# An antibody Fv against excinuclease ABC subunit C

The surface covered by this antibody fragment spanned helices rich in arginine, strands bearing aromatic and aliphatic side chains, and a loop presenting a leucine beside a histidine. It belonged to excinuclease ABC subunit C from the PVC group of bacteria, and the sequence studied may represent a single domain.

Target sequence: MKNGKFFYIYILQSELDASRFYIGLTDDLRRRMRNHNAGRVLHTAKWRPWRLKTYIAFSDRVRAVKFERYLKSASGRAFLKKRL

Starting Fv: VH: QVQLVQSGAEVKKPGASVKVSCKAFGYTFTDHFMHWVRQAPGQGLEWVGWIDADDGRTNYAQKFQGRVTMTRDTSISTAYMELSRLRSDDTAVYYCARGGTWNYGLEIWGQGTMVTVSS VL: DIQMTQSPSSVSASVGDRVTIACRASESIDFELNWYQQRPGKAPQLLIYAAYDLQSGVPSRFSGSGSGTDFTLTINSLQPEDFATYYCQQGEYKNFTFGGGTKLEIK

Predicted starting complex, target first:
């Protein structure tokens, strides 16, 4: 049976500098991880390799977008560090 | 006030070089990439390349590889783009634009520098 | 390099209309698409980033949608000041690329 479409908020942690995190949104985690670690992504290429620290699946795109915005805010970054 | 101020208009002959400057104000220059984008008269936007203001690492569009050099001087918060072996189809407005710390696009744009290449 | 195809190249519409502009990437760029507005004689201005997010100061009548390869910019209830050219752009991967632009003319 097909699963419903999901949208993934994902958090990467740099293996080169453990204090560095990247927050992204994708519907294909495997392809996105390959692109990050292949150096194709501008903002993550310098601090490769990256490990997938956390991902959260949403079935509702609007909620996923709002949560990504939250995580990129000051209060969201604090939440990420304490809970995720 | 965050702002990018570019050098003045240039008129060049084919085969010459041009160097356009872009001075940054109101933010930490080394925290951001600086991009260069050009626009020929009546045409769309064309990305030329970027420089990492922190370490000077560059990346150029393939079309300009071998003809463009981007540099910066962190002591005066200024980025430069030099284009060599100019052709008439290099006539354009050249913009500098600051990239964001996330992939937030090109948030701040300079006023543009008209470069005219004519025989 | 990722090719960005924008359509239509121009559109004519009336104040109050809803306009949709399309942008297609030659390979998936996930949600990493930006939209710019350029008024005549001015530098471009960032309008939308990450496919959906309005830049500070952008009116709510502008919205973006899409993911992967197919994206749209929608302007609800067109205003006279919306006369401009609109560009999409991908910039997450190595090289930035712009769409060819869409000129919006207000009747």
């Amino acid at each position: 049976m097909k699963n419903g479409k999901f949208f993934y908020i994902y958090i990467l942690q740099s293996e080169l500098d453990a204090s560095r995190f990247y927050i992204g949104l994708t519907d294909d985690l495997r392809r996105r991880m390959r692109n990050h670690n292949a150096g194709r992504v501008l903002h993550t290429a310098k601090w490769r390799p990256w490990r997938l620290k956390t991902y959260i699946a949403f079935s509702d795109r609007v909620r996923a977008v709002k949560f990504e915005r939250y995580l990129k805010s000051a209060s969201g970054r604090a939440f990420l560090k304490k809970r995720l | 006030q965050v702002q990018l101020v570019q050098s003045g208009a240039e008129v060049k002959k084919p085969g010459a070089s041009v160097k356009v400057s872009c001075k940054a104000f109101g933010y930490t220059f080394t925290d951001h990439f600086m991009h260069w984008v050009r626009q020929a008269p009546g045409q769309g936007l064309e990305w030329v390349g970027w420089i990492d203001a922190d370490d000077g690492r560059t990346n150029y569009a393939q079309k300009f590889q071998g003809r463009v050099t981007m540099t910066r001087d962190t002591s005066i918060s200024t980025a430069y783009m030099e284009l060599s072996r100019l052709r008439s189809d290099d006539t354009a407005v050249y913009y500098c634009a600051r990239g964001g710390t996330w992939n937030y696009g090109l948030e701040i744009w300079g006023q543009g520098t008209m470069v005219t290449v004519s025989s | 390099d990722i090719q960005m195809t924008q359509s239509p190249s121009s559109v004519s519409a009336s104040v109050g209309d809803r306009v949709t502009i399309a942008c297609r990437a030659s390979e998936s760029i996930d949600f990493e698409l930006n939209w710019y507005q350029q008024r005549p004689g001015k530098a471009p201005q960032l309008l939308i980033y990450a496919a959906y997010d309005l830049q500070s100061g952008v009116p709510s009548r502008f919205s973006g949608s899409g993911s992967g390869t197919d994206f749209t910019l929608t302007i609800n209830s067109l205003q006279p000041e919306d006369f401009a050219t609109y560009y999409c752009q991908q910039g997450e991967y190595k090289n930035f690329t712009f769409g060819g632009g869409t000129k919006l003319e207000i009747k």

All structures were predicted, and each effect was inferred by comparing computed interfaces, not by measurement. Each design was compared with the reference, meaning the best design up to that point. Binder residues are labelled VH or VL, and unlabelled residues belong to the target. Numbering runs sequentially along each chain and follows no antibody scheme.

## The helices and the leucine-bearing loop

Predicted affinity after VL Tyr52Trp stood about level with that of the starting Fv, which remained the reference. In CDR-L2, the tyrosine had hydrogen-bonded to Arg61 and rested against both Arg61 and Val65. Tryptophan kept only the packing on Arg61, and VL Asp53 ceased to pack against Arg69. New hydrogen bonds, from the VL Ala50 backbone to Arg61 and from VL Ser67 to Asp27, may have offset these losses.

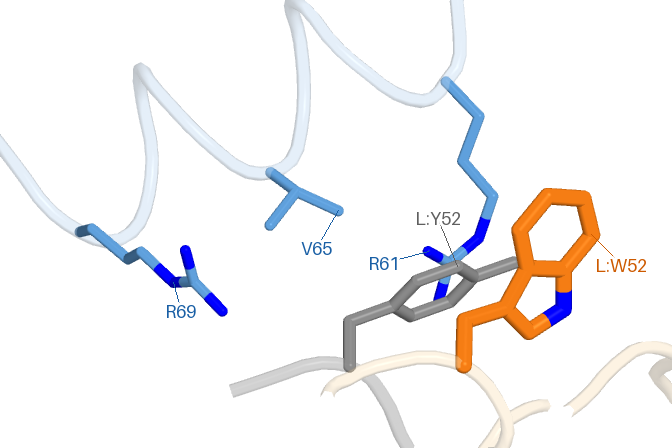
VL Tyr52Trp, with the old side chain in gray, the new one in orange, and target residues Arg61, Val65 and Arg69 in blue. Throughout, dashed lines are the polar contacts of just the one model drawn; some don't hold up in repeat predictions, and the text doesn't count them.

The model suggested that VH Phe33Leu, in CDR-H1, left affinity far lower than before. Phenylalanine had lain against Leu42 in the target's loop, whereas the leucine variant could not be placed reliably. Leucine is also hydrophobic, so the breadth of the ring probably mattered. Phenylalanine was retained.

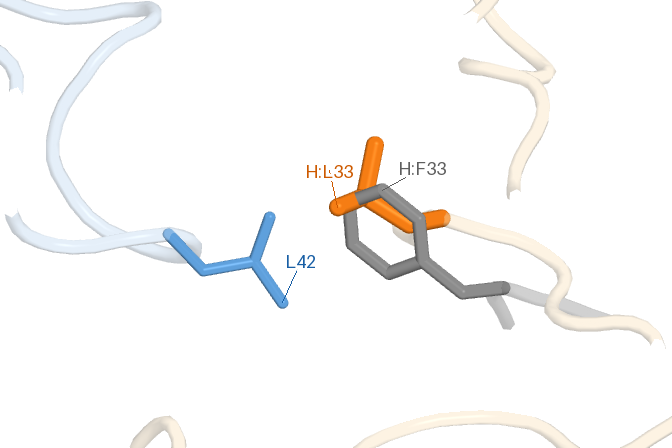
VH Phe33Leu beside target residue Leu42.

VL Glu92Tyr, in CDR-L3, rendered the Fv a far stronger binder in the prediction, and this design became the reference. Glutamate had formed a salt bridge with Arg32. Tyrosine instead packed against that arginine, bonded to it through the backbone, and hydrogen-bonded to Arg31 and Asn35. A phenol offers a flat face and a polar tip, a combination that plausibly suited this helix.

Elsewhere, VH Phe33 and the VH Gly100 backbone reached His43, and VH Trp102 shifted from Tyr22 and Ile23 to Arg77. VL Asp30 lost its salt bridge to Arg32.

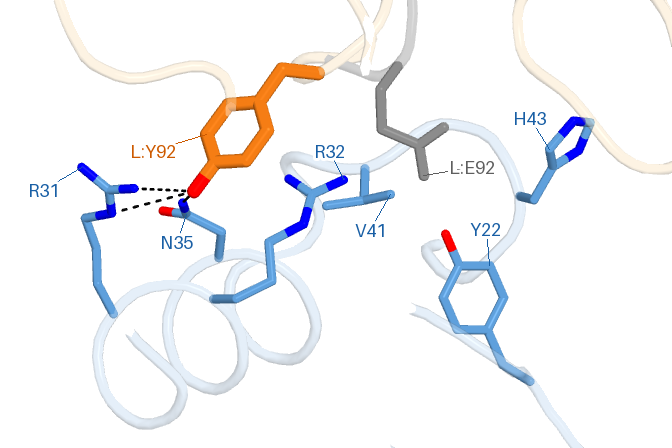
VL Glu92Tyr among target residues including Arg31, Arg32 and Asn35.

Introducing VL Lys94Ile was expected to leave binding about the same, and the substitution was not kept. Isoleucine preserved this CDR-L3 position's main-chain hydrogen bond with Arg40 and its packing on Arg40 and Leu42. It lacked the lysine's hydrogen bond to the Gly39 backbone, which apparently contributed little.

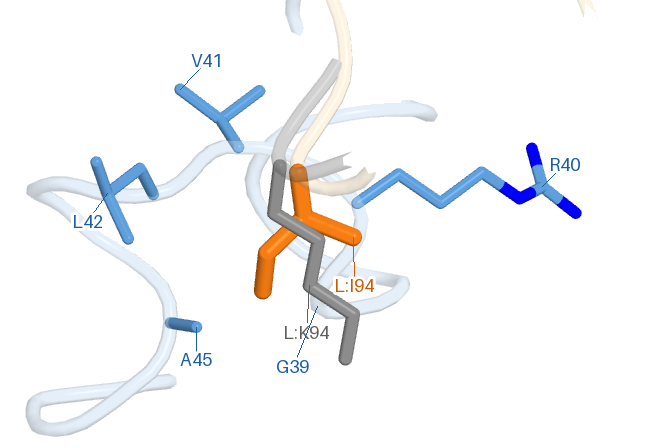
VL Lys94Ile with target residues Gly39, Arg40, Val41, Leu42 and Ala45.

## The CDR-H3 and CDR-L1 contacts

Against the target, the VH Trp102Thr form was predicted to perform better than the reference, and it took over that role. Tryptophan in CDR-H3 had leaned on Arg77. Threonine gave up that contact and made a backbone hydrogen bond to Lys72, while VH Tyr104 stopped packing on Tyr22. Removing the bulky indole may have let the main chain settle closer to the target.

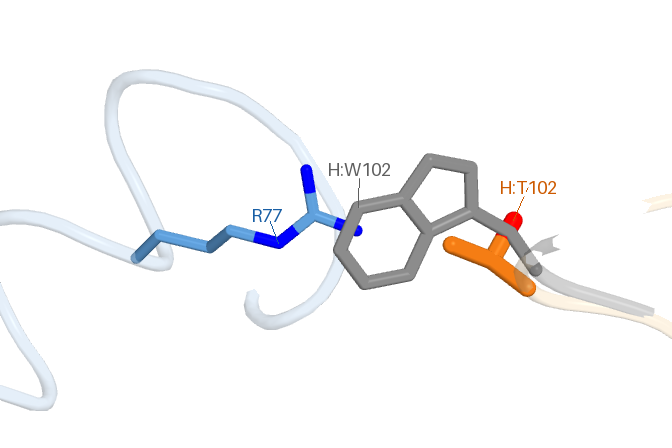
VH Trp102Thr near target residue Arg77.

Computed affinity after VH Tyr104Ile fell below that of the reference, so tyrosine stayed. It had covered Val41, Leu42 and His43 and hydrogen-bonded to Tyr22. Isoleucine only grazed His43, and the bond from VH Thr102 to Lys72 also disappeared. The shorter, branched side chain, lacking a hydroxyl, seemed unable to bridge the target's loop and strand.

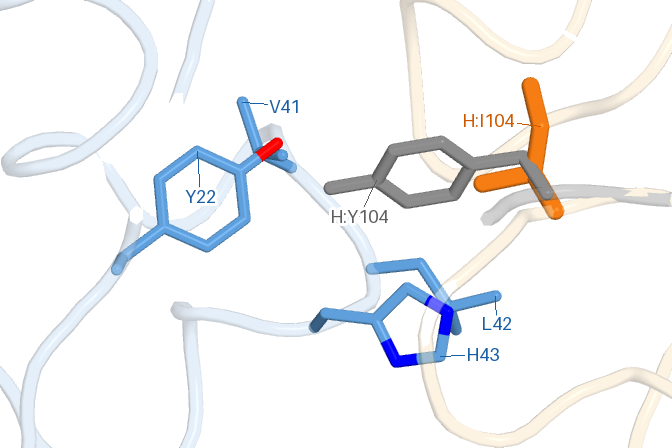
VH Tyr104Ile with target residues Tyr22, Val41, Leu42 and His43.

The model indicated that VL Ser28Trp, in CDR-L1, left affinity lower than before, and it was set aside. Serine's hydrogen bond to Arg31 gave way to packing against the same residue. VH Thr102 gained packing on Lys72 and VL Tyr52 on Arg61, but VH Asp54 lost a salt bridge to Lys46 and VL Phe31 lost touch with Val65. With changes so scattered, no single contact explained the decline.

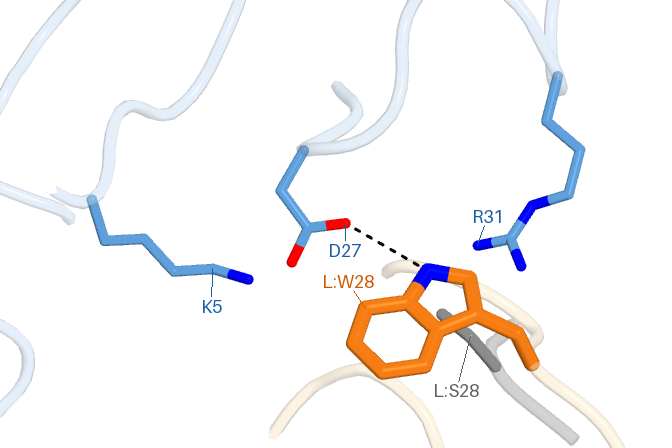
VL Ser28Trp with target residues Lys5, Asp27 and Arg31.

The model estimated that VH Gly100Gln boosted binding, and the substitution was carried into the reference. The position itself kept the same backbone hydrogen bond to His43, and the gains lay elsewhere. The VH Thr101 backbone bonded to His43, VH Asn103 hydrogen-bonded to Lys72, and VL Asp53 packed against Arg69. Because glycine is unusually flexible, replacing it may have steadied CDR-H3 in a favorable conformation.

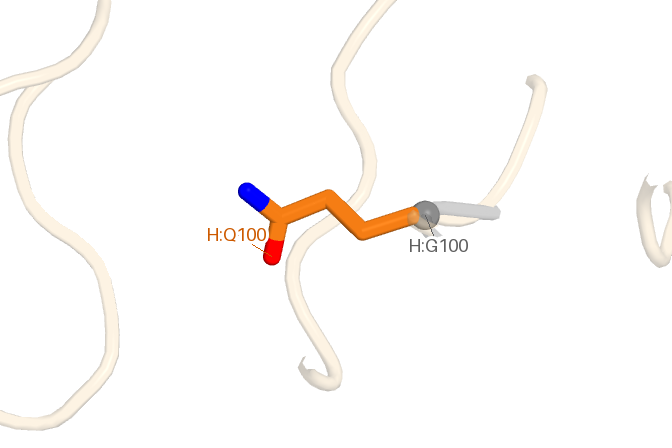
Close-up of VH Gly100Gln, with no target residue near enough to be drawn.

## CDR-L3 between helix and loop

VL Tyr92Trp made the Fv a far weaker binder in the model and was rejected. Tryptophan still lay against Arg32, but the backbone bond to that residue and the hydrogen bond to Asn35 were gone. Renewed packing of VH Tyr104 on Tyr22 did not compensate. An aromatic face alone thus appeared insufficient, and tyrosine's size or hydroxyl probably mattered as well.

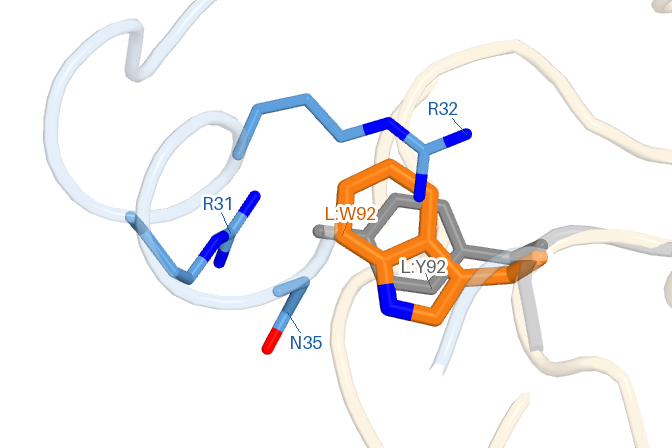
VL Tyr92Trp with target residues Arg31, Arg32 and Asn35.

When VL Lys94Ile was introduced into the updated reference, predicted binding again stayed about the same, and lysine was retained. As before, the bond to Gly39 was lost, while the main-chain bond with Arg40 and the packing on Arg40 and Leu42 survived. The lysine's charge seemed dispensable in either background.

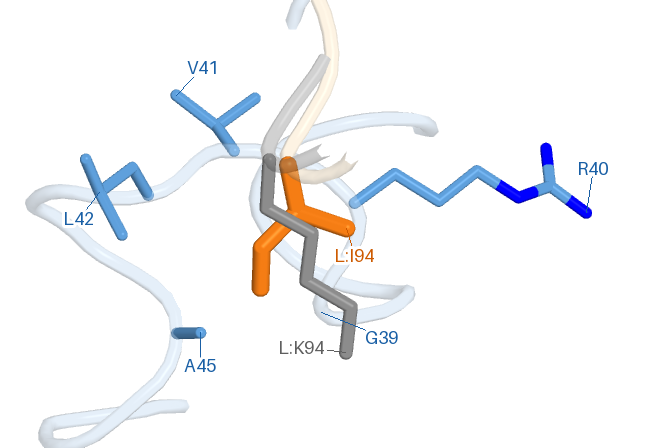
VL Lys94Ile beside the target segment from Gly39 to Leu42, with Ala45.

## The VH side of the interface

The VH Thr102Arg form was modelled as performing on a par with the reference, which kept threonine. Arginine maintained the backbone bond to Lys72 and added packing on Arg77, at the price of bringing like charges together. Those effects may have cancelled. Alternatively, the backbone bond, which tryptophan had lacked when it was replaced, may have been what counted.

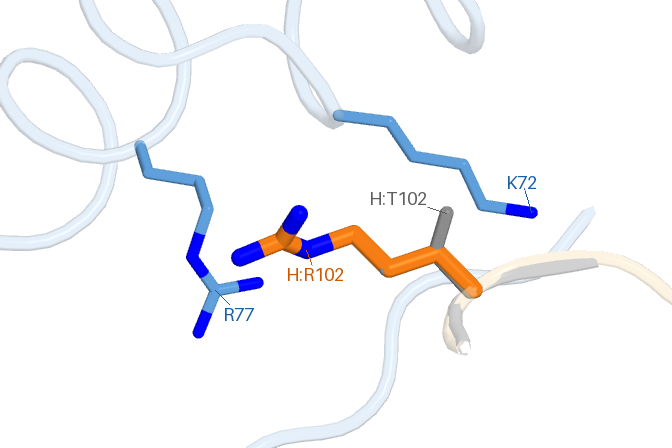
VH Thr102Arg with target residues Lys72 and Arg77.

Predicted affinity after VH Phe33Asn stood far below that of the reference, and the design was dropped. The ring had by now covered both Leu42 and His43, whereas the small, polar asparagine scarcely reached Leu42. Hydrogen bonds from VH Thr101 to His43 and from VL Ser67 to Arg61 were lost too, and new salt bridges from VL Asp30 and VL Glu32 to Arg32 did not make up the difference. Like the leucine design, this pointed to a need for a broad aromatic surface.

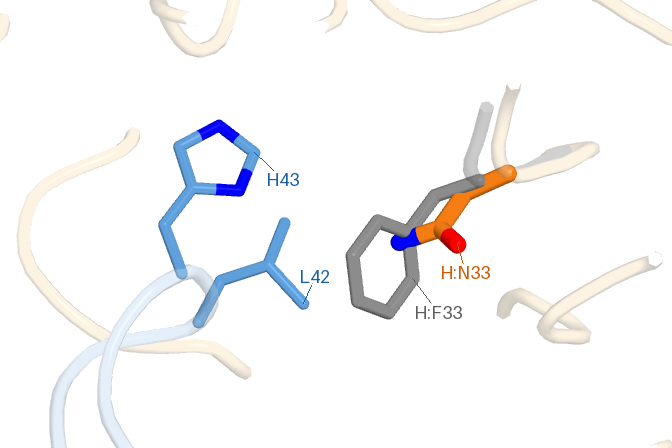
VH Phe33Asn with target residues Leu42 and His43.

## The helix bearing Arg32 and Asn35

The model suggested that VL Tyr92Arg left affinity far lower than before, and the reference was unchanged. Tyrosine had engaged Arg32 and Asn35, but no dependable binding geometry emerged for arginine. Repulsion from Arg31 and Arg32 was a plausible cause, though there were no contacts to confirm it.

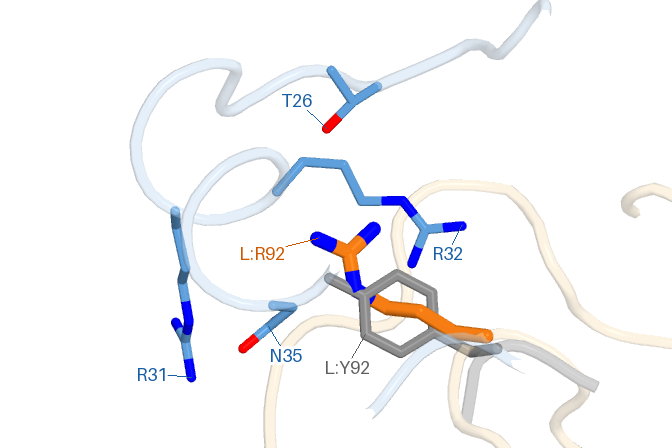
VL Tyr92Arg with target residues Thr26, Arg31, Arg32 and Asn35.

By the model's estimate, VL Tyr92Lys greatly diminished binding, and it too was discarded. Its placement was likewise too uncertain to interpret. Lysine would bring a positive charge to an already basic helix while removing the ring that had rested on Arg32.

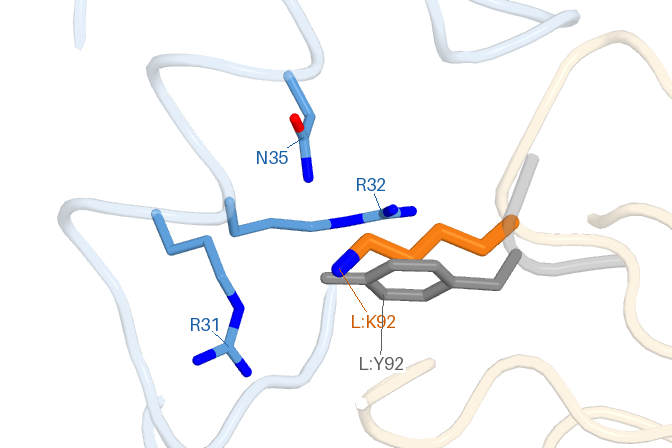
VL Tyr92Lys with target residues Arg31, Arg32 and Asn35.

VL Tyr92Glu, a return to the starting residue, rendered predicted binding far weaker and was not adopted. Glutamate formed a salt bridge with Arg32, packed on Arg32 and Val41, and made a main-chain bond with Leu42, but lost tyrosine's hydrogen bonds to Arg32 and Asn35. VL Tyr93 took over contact with Asn35, and VL Asp30 paired with Arg32. These plentiful contacts did not readily explain so large a loss, but complementary charge appeared to be no substitute for the phenol.

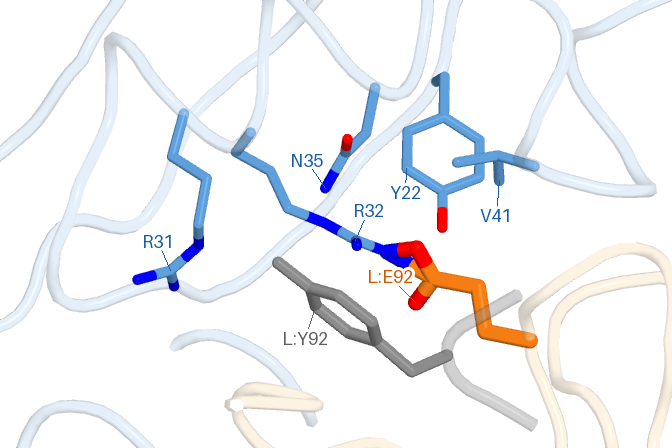
VL Tyr92Glu with target residues Tyr22, Arg31, Arg32, Asn35 and Val41.

## The interface as a whole

The best design combined VL Glu92Tyr, VH Trp102Thr and VH Gly100Gln. It was predicted to bind far better than the starting Fv, and its interface was modelled with confidence.

Final Fv: VH: QVQLVQSGAEVKKPGASVKVSCKAFGYTFTDHFMHWVRQAPGQGLEWVGWIDADDGRTNYAQKFQGRVTMTRDTSISTAYMELSRLRSDDTAVYYCARGQTTNYGLEIWGQGTMVTVSS VL: DIQMTQSPSSVSASVGDRVTIACRASESIDFELNWYQQRPGKAPQLLIYAAYDLQSGVPSRFSGSGSGTDFTLTINSLQPEDFATYYCQQGYYKNFTFGGGTKLEIK

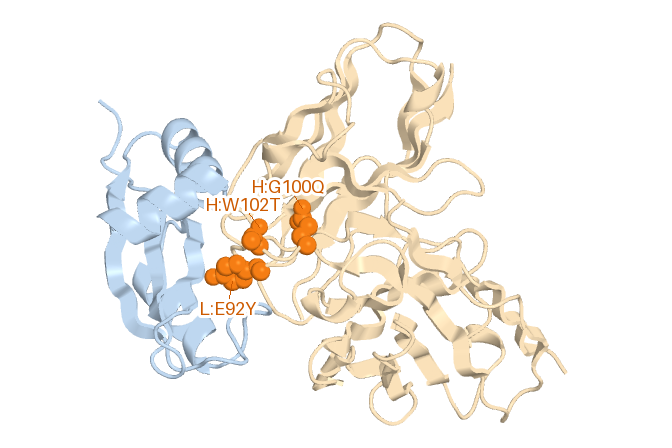
The final complex, with the target in pale blue, the binder in pale orange, and side chains that differ from the start as orange spheres.

The predictions favored an interface carried by particular aromatic residues: tyrosine at VL 92 against Arg32 and Asn35, phenylalanine at VH 33 over Leu42 and His43, and tyrosine at VH 104 linking that loop to Tyr22. In CDR-H3 they preferred residues compatible with backbone bonding to His43 and Lys72, namely glutamine over glycine at VH 100, and threonine or arginine at VH 102. VL 52 tolerated tryptophan, and VL 94 tolerated isoleucine.

The predictions argued against trading the VH 33 or VH 104 rings for smaller side chains, and against tryptophan at VL 28, VL 92 or VH 102. Despite the basic character of this surface, they also disfavored a charge of either sign at VL 92, where a neutral ring with a hydrogen-bonding tip served best.